User: A glutamate juts from the middle of a helix in my target, a YCII-related domain-containing protein from an Actinomycetes bacterium. How does a minibinder fit around it?

Target: MKFMLLIYGDESAAAHATPEQMQAEGAAYEVFTQSIVASGQFLDGDPFLPTSTATTVQVRDGRTETNEGPAVKSDPQLTAYYKVEAESPEAAAEMATRVPGVHYGSIEIRPVMTFD

Starting binder: SKEEIKRLKEELKEIEKQKKELEKAHEKEKKEAVAEAFEAYKRAKRDGDKEGEEIALAWLFVDYLDADYLKQLAKLVRRERAINKRIKELLNQ

Computed backbone of the complex, before any changes:
């Protein structure tokens, strides 16, 4: 089964961090990511740029509307994602407990629709 | 099926070589990038450049998450795992 792990956190926290804290967090994410690469469960993953760089587009009555920012203004913000393979929702939840950000943010687990 | 197992084992050796080369290049690039980001942070802080500080802090984090490296490594590991599974199947008939 495939899942998205959507990582929510305070995107402004980096502005208050020390370089040592940023390196330690990066290293912790590397350790986690390497573990799911080694188990063959990693499919994809990226950190996002700040929500201020997002663009939302929609068409209404044949007119294109373009707005700065995310379509859903969440607090905390969607900051990163993983796409993974896991045997069950329970296995994906266990994996999510190992994401560093789970301790100061939230990990939303979304089953991905798959077709044979 | 001795012949298929032999071919699969040769592929495993090539995958291991590719993983080592990829990891060596990644570790070198990461070490250099982290050092550059840390120096950029020091300069920005000395100069009172707040935007430069934030950019450098972001790079210190991102340097540990090279998505292209991780995707390439993941493909090699998945292929390696598939080969090992196939060898086990062939050995167990």
């Amino acid at each position: 089964m495939k899942f998205m792990l959507l990582i929510y956190g305070d995107e402004s926290a980096a502005a208050h961090a020390t370089p040592e804290q940023m390196q330690a967090e990066g290293a912790a994410y590397e350790v986690f990511t390497q573990s799911i690469v080694a188990s063959g469960q990693f499919l994809d993953g990226d950190p996002f740029l700040p929500t201020s760089t997002a663009t939302t587009v929609q068409v209404r009555d044949g007119r294109t509307e373009t707005n700065e920012g995310p379509a859903v203004k969440s607090d905390p913000q969607l900051t990163a994602y993983y796409k993974v393979e896991a045997e069950s929702p329970e296995a994906a939840a266990e994996m999510a407990t190992r994401v560093p950000g789970v301790h100061y943010g939230s990990i939303e687990i979304r089953p991905v629709m798959t077709f044979d | 099926s001795k012949e298929e197992i032999k071919r699969l084992k040769e592929e495993l050796k090539e995958i291991e070589k590719q993983k080592k080369e990829l990891e060596k290049a990644h570790e070198k690039e990461k070490k250099e990038a982290v050092a550059e980001a840390f120096e950029a942070y020091k300069r920005a802080k000395r100069d009172g450049d707040k935007e430069g500080e934030e950019i450098a802090l972001a790079w210190l984090f991102v340097d540990y998450l090279d998505a292209d490296y991780l995707k390439q490594l993941a493909k090699l590991v998945r292929r390696e795992r598939a080969i090992n599974k196939r060898i086990k199947e062939l050995l167990n008939q």

Reply: That is target Glu30, approached by binder His26, Glu27, Lys30 and Tyr64. Every structure and binding effect here is a computed estimate, presumably reasonable but unmeasured. Replacements are always in the binder, and each step is compared with the current lead, initially your starting sequence.

User: What does p.Glu27Val/p.Phe61Leu/p.Val77Leu do?

Reply: Glu27 sits near the like-charged target Glu30, Phe61 covers target Met22, Glu25, Gly26 and Tyr29, and Val77 meets target Val37 and Ala38. Predicted affinity decreases. Leu61 misses Gly26 and Tyr29, and Leu77 misses Ala38, perhaps outweighing any relief from repulsion.

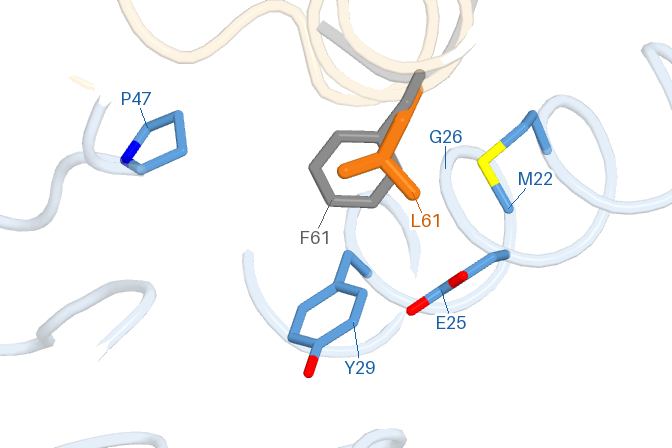
p.Phe61Leu near target Met22 and Tyr29, with the old side chain gray, the new orange and target residues blue. These views use one predicted model apiece and draw its polar contacts as dashes; the discussion ignores those that don't recur across predictions.

User: And p.Leu60Gln/p.Tyr69Gln/p.Ala74Tyr?

Reply: These positions respectively touch target Pro19, graze Gln34 and rest on Phe42. The modelled interaction gets much weaker, with no reliable placement of the binder. Tyrosine may crowd alanine's spot, but that is a guess.

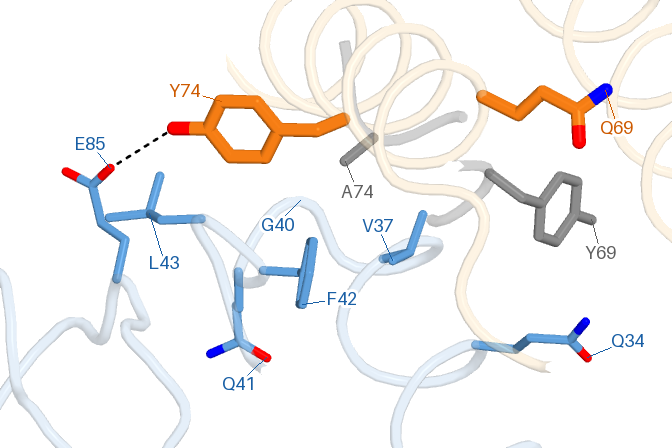
p.Ala74Tyr and p.Tyr69Gln near target Gln34 and Phe42.

User: What about p.Leu57Ile/p.Phe61Leu/p.Leu70Lys?

Reply: Alongside Phe61, Leu57 covers target Pro19 and Met22, while Leu70 meets target Thr33 and Phe42. Predicted affinity decreases sharply. Ile57 trades Pro19 for Ala14, Leu61 keeps only Met22, and Lys70 brings charge to a largely nonpolar patch, all plausible costs.

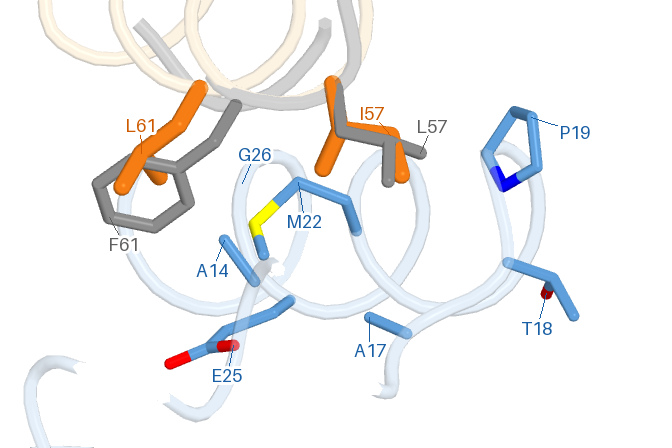
p.Leu57Ile and p.Phe61Leu around target Pro19 and Met22.

User: How does p.Phe61Leu/p.Tyr64Lys/p.Leu73Phe fare?

Reply: Tyr64 lies beside Phe61, across target Gln23, Gly26, Ala27 and Glu30; Leu73 touches target Val37. The modelled interaction gets far weaker. Phe73 keeps Val37, but Leu61 and Lys64 cover less of the helix. Its small glycine and alanine probably leave room for flat rings.

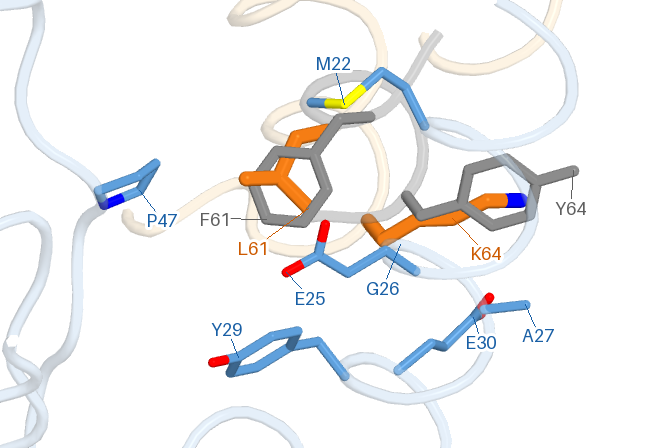
p.Tyr64Lys and p.Phe61Leu along target Gly26 and Glu30.

User: And p.Lys30Arg/p.Leu73Phe/p.Val77Ala?

Reply: Lys30 forms a salt bridge with target Glu30, and the other two flank target Val37. There is a large decrease in predicted affinity. Arg30 finds no lasting partner, binder His26 loses its hydrogen bond to Glu30, and Ala77 seems too short to cover Val37.

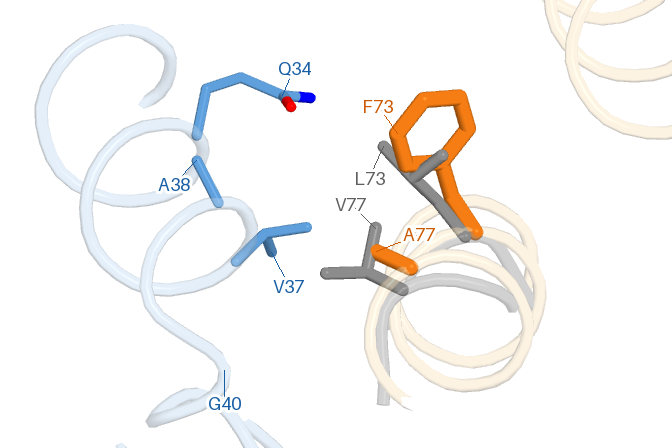
p.Val77Ala and p.Leu73Phe beside target Val37 and Ala38.

User: What follows from p.Tyr41Leu/p.Tyr64Arg/p.Tyr69Thr?

Reply: These tyrosines respectively touch target Pro19, cover the Gly26 region and skim Gln34. The modelled interaction gets weaker. The binder shifts and none of the new side chains holds a contact, suggesting that one or more rings help seat it.

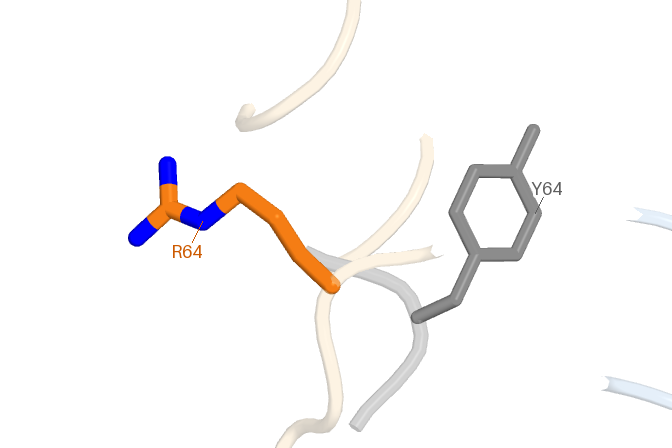
p.Tyr64Arg, with the old binder overlaid on the new pose.

User: And p.Leu70Lys/p.Lys71Ala/p.Arg78Met?

Reply: Leu70 rests on target Phe42, Lys71 pairs with target Asp44, and Arg78 hydrogen-bonds to Phe42's backbone. Predicted affinity decreases greatly, and the binder's position becomes uncertain. Removing two polar links while charging a nonpolar contact may be responsible.

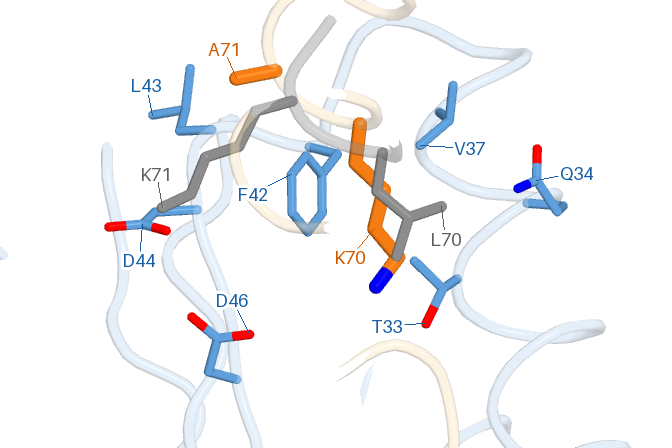
p.Leu70Lys and p.Lys71Ala near target Phe42 and Asp44.

User: What about p.Tyr41Ile/p.Tyr64Arg/p.Leu65Ala?

Reply: Besides those two tyrosine contacts, this alters Leu65, which leans on target Tyr29. Predicted affinity decreases. Ile41 retains Pro19, but Arg64 and Ala65 disengage, probably leaving the target helix less covered.

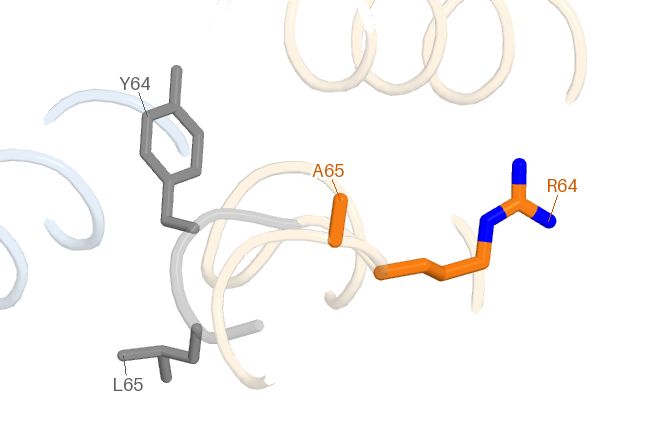
p.Tyr64Arg and p.Leu65Ala, with the old binder superimposed on the new pose.

User: And p.Phe38Tyr/p.Phe61Arg/p.Val77Tyr?

Reply: The original residues sit respectively on target Pro19, the Met22 to Tyr29 stretch, and Val37 with Ala38. The modelled interaction is about unchanged, so the starting sequence remains the current lead. Both tyrosines preserve their positions' contacts. Arg61 gives up Gly26 and Tyr29, but its salt bridge to target Glu25 may compensate.

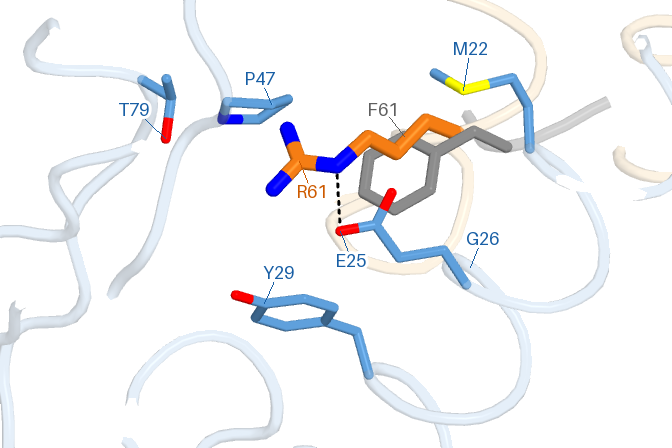
p.Phe61Arg beside target Glu25 and Tyr29.

User: How about p.Leu57Ala/p.Arg78Leu/p.Arg81Ile?

Reply: Leu57 covers target Pro19 and Met22, while the arginines hydrogen-bond to the target backbone at Phe42 and Ser39. Predicted affinity decreases steeply. Ala57 hardly reaches Met22, and neither nonpolar substitute for arginine can donate a side-chain hydrogen bond, so both ends probably loosen.

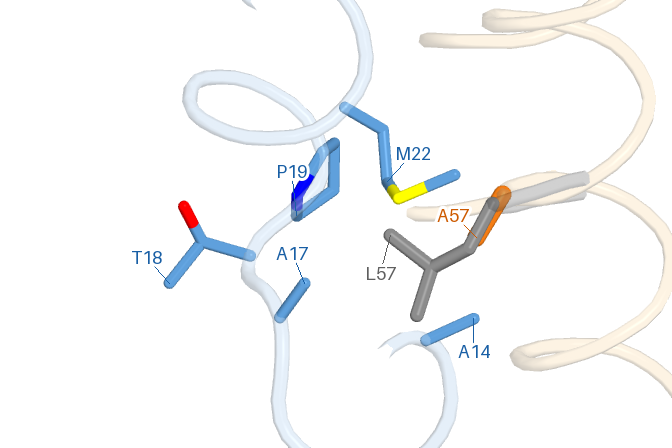
p.Leu57Ala near target Pro19 and Met22.

User: And p.Leu57Ile/p.Leu60Phe/p.Phe61Met?

Reply: Both leucines touch target Pro19, and Phe61 reaches along to Tyr29. The modelled interaction gets weaker. Phe60 adds target Gln23, but Ile57 loses Pro19 and Met61 loses Glu25 and Tyr29. Shape seems to matter as well as hydrophobicity.

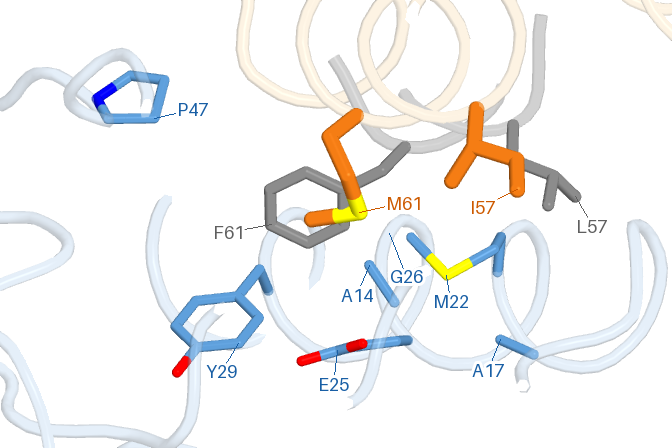
p.Phe61Met and p.Leu57Ile around target Met22.

User: What does p.Tyr64Leu/p.Leu73Ile/p.Arg78Trp give?

Reply: Tyr64 spans target Gln23 to Glu30, Leu73 meets Val37, and Arg78 bonds to Phe42's backbone. Predicted affinity decreases. Ile73 keeps Val37, but Leu64 misses Ala27 and Glu30, and Trp78 exchanges the hydrogen bond for contact with target Gly40 and Leu43. Either change could hurt.

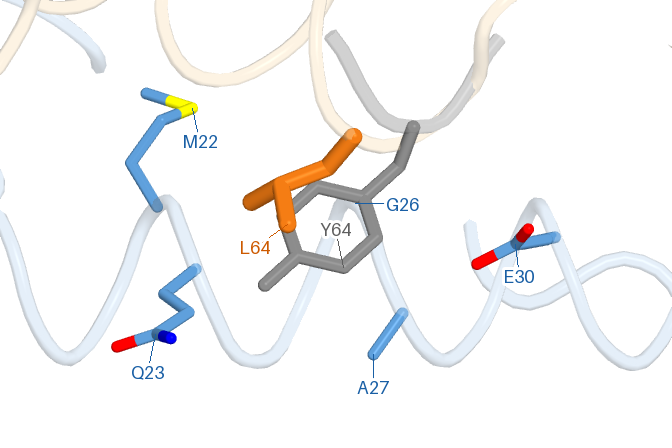
p.Tyr64Leu facing target Gln23, Ala27 and Glu30.

User: And p.Phe38Lys/p.Tyr64Phe/p.Leu70Phe?

Reply: Phe38 touches target Pro19, Tyr64 lies over Gly26, and Leu70 meets Thr33 and Phe42. Predicted affinity increases, making this the current lead. Lys38 hydrogen-bonds to target Gln23, Phe64 keeps tyrosine's contacts, and Phe70 additionally reaches target Glu30, Gln34 and Val37. Broader coverage may help, though no single replacement can be credited.

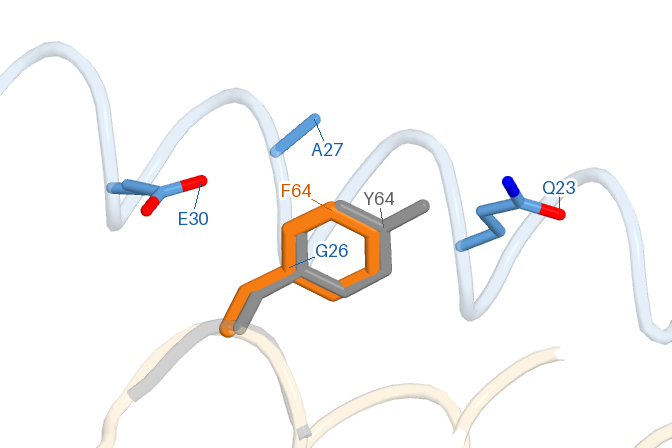
p.Tyr64Phe over target Gly26 and Ala27.

User: From there, what about p.Lys30Glu/p.Lys38Arg/p.Ala74Ser?

Reply: Lys30 pairs with target Glu30, Lys38 bonds to Gln23, and Ala74 now only brushes Val37 and Phe42. Predicted affinity holds roughly steady, and the current lead stays. The new glutamate faces a like charge, possibly offset by Arg38 pairing with target Glu20 and Ser74 bonding to Phe42's backbone.

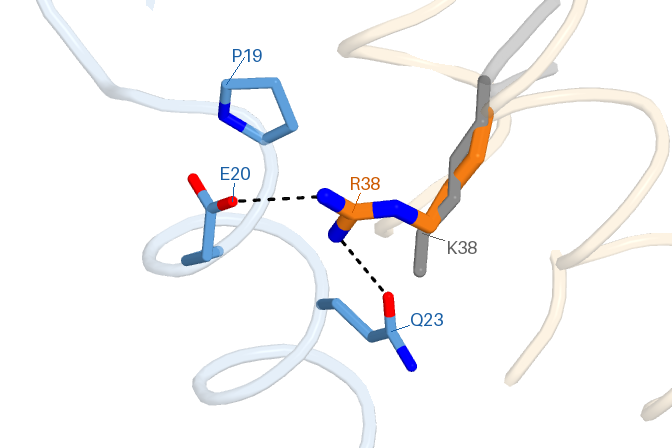
p.Lys38Arg near target Glu20 and Gln23.

User: And p.His26Arg/p.Val62Ala/p.Ala67Met?

Reply: His26 hydrogen-bonds to target Glu30, Val62 grazes Pro47, and Ala67 skims Gly45 and Asp46. The modelled interaction gets stronger, and this becomes the current lead. Arg26 forms a salt bridge with Glu30, Ala62 remains marginal, and Met67 reaches target Thr33, Phe42, Gly45 and Tyr82. Charge pairing and filling the space between target helix and strands may both contribute.

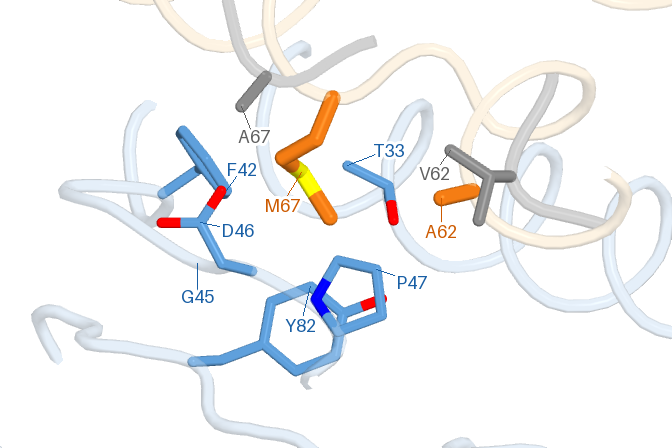
p.Ala67Met and p.Val62Ala near target Phe42, Pro47 and Tyr82.

User: How does p.Val34Glu/p.Leu73Tyr/p.Arg81Met compare?

Reply: Val34 brushes target Gln23, Leu73 touches Val37, and Arg81 bonds to Ser39's backbone. Predicted affinity decreases. Glu34 gains a hydrogen bond to Gln23 and Tyr73 keeps Val37, but Met81 merely rests on Ser39 and Gly40. The missing backbone bond is one possible cause.

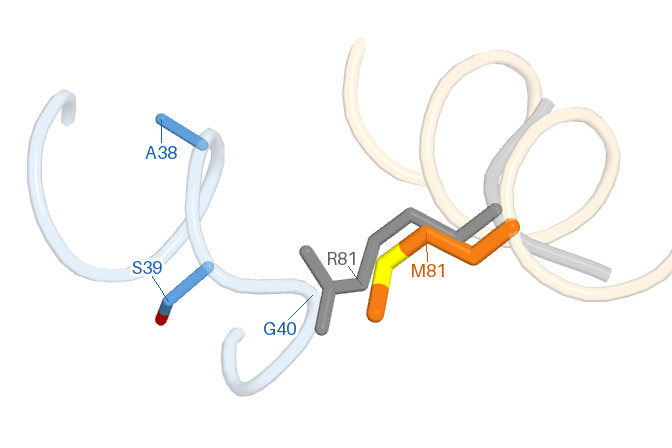
p.Arg81Met beside target Ser39 and Gly40.

User: And p.Glu54Asn/p.Phe70Ile/p.Arg78Asn?

Reply: Glu54 touches target Ala15 and Pro50 near the like-charged Glu11, and Phe70 spans target Glu30 to Val37. Arg78 now bonds to target Gly40's backbone and pairs with Glu85. The modelled interaction barely changes, leaving the current lead in place. Asn78 loses both links and Ile70 trades Gln34 and Val37 for Phe42; relieving repulsion at position 54 may balance this.

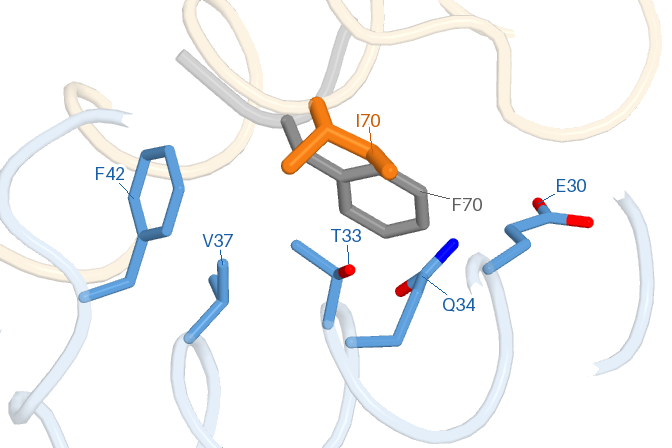
p.Phe70Ile among target Thr33, Val37 and Phe42.

User: What about p.Leu57Ala/p.Lys71Ile/p.Arg78Glu?

Reply: Leu57 covers target Ala15, Pro19 and Met22, Lys71 pairs with Asp44 and Asp46, and Arg78 with Glu85. Predicted affinity decreases heavily. Ala57 touches only target Ala14, Ile71 keeps only Phe42, and Glu78 disengages, probably because it faces an acidic surface.

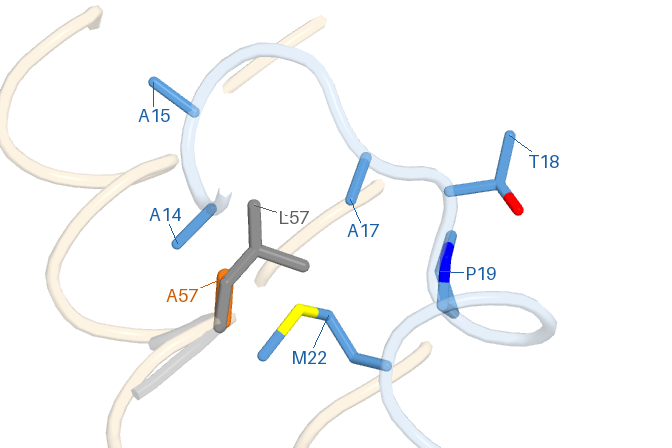
p.Leu57Ala near target Ala14, Pro19 and Met22.

User: And p.Arg26Tyr/p.Met67Ile/p.Arg81Val?

Reply: Arg26 pairs with target Glu30, Met67 reaches Phe42 and Tyr82, and Arg81 bonds to Ser39's backbone. The modelled interaction gets far weaker. The binder docks differently, with Tyr26 unpartnered, Ile67 on target Glu20 and Ala24, and Val81 on Gln34. Together, the lost contacts presumably help fix its orientation.

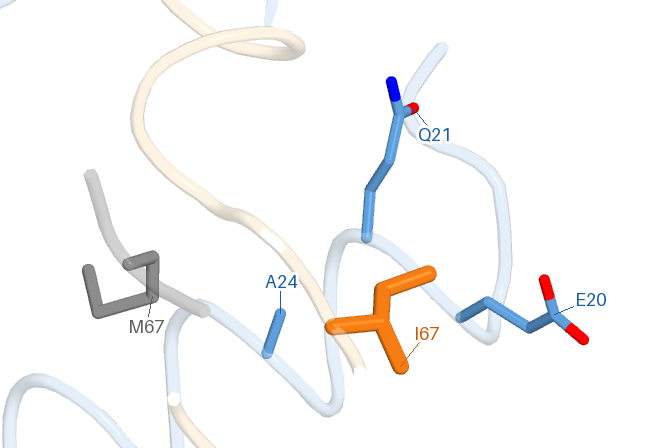
p.Met67Ile near target Glu20 and Ala24, with the old binder overlaid on the new pose.

User: Which design comes out best, and what does this target want?

Reply: The best carries p.Phe38Lys/p.Tyr64Phe/p.Leu70Phe and p.His26Arg/p.Val62Ala/p.Ala67Met. Its predicted affinity is far above the start's, with a confidently modelled interface.

Final binder: SKEEIKRLKEELKEIEKQKKELEKAREKEKKEAVAEAKEAYKRAKRDGDKEGEEIALAWLFADFLDMDYFKQLAKLVRRERAINKRIKELLNQ

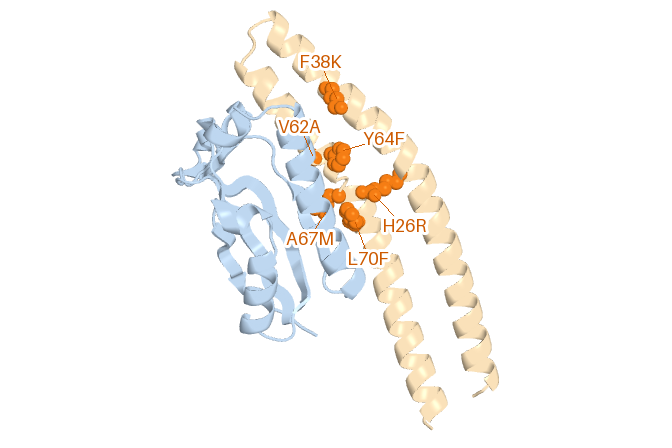
The final complex, with the target pale blue, the binder pale orange and changed side chains as orange spheres.

Since replacements come in groups, individual preferences are inferences. The predictions favor binder Leu57 against target Pro19 and Met22, and rings at binder positions 61 and 64 over the helix around target Gly26, although Arg61 appears tolerable. They favor Met67 reaching toward target Phe42 and Tyr82, and a sizeable nonpolar residue at 70 on target Thr33.

Around that core, they favor positive side chains: Arg26 at target Glu30, Lys71 at Asp44 and Asp46, and Arg81 at Ser39's backbone. Binder Lys30 and Arg78 also meet acids, but seem replaceable when gains elsewhere compensate.

They argue against shrinking Leu57, aliphatic side chains at 61 or 64, lysine at 70, and nonpolar substitutes for Lys71, Arg78 or Arg81.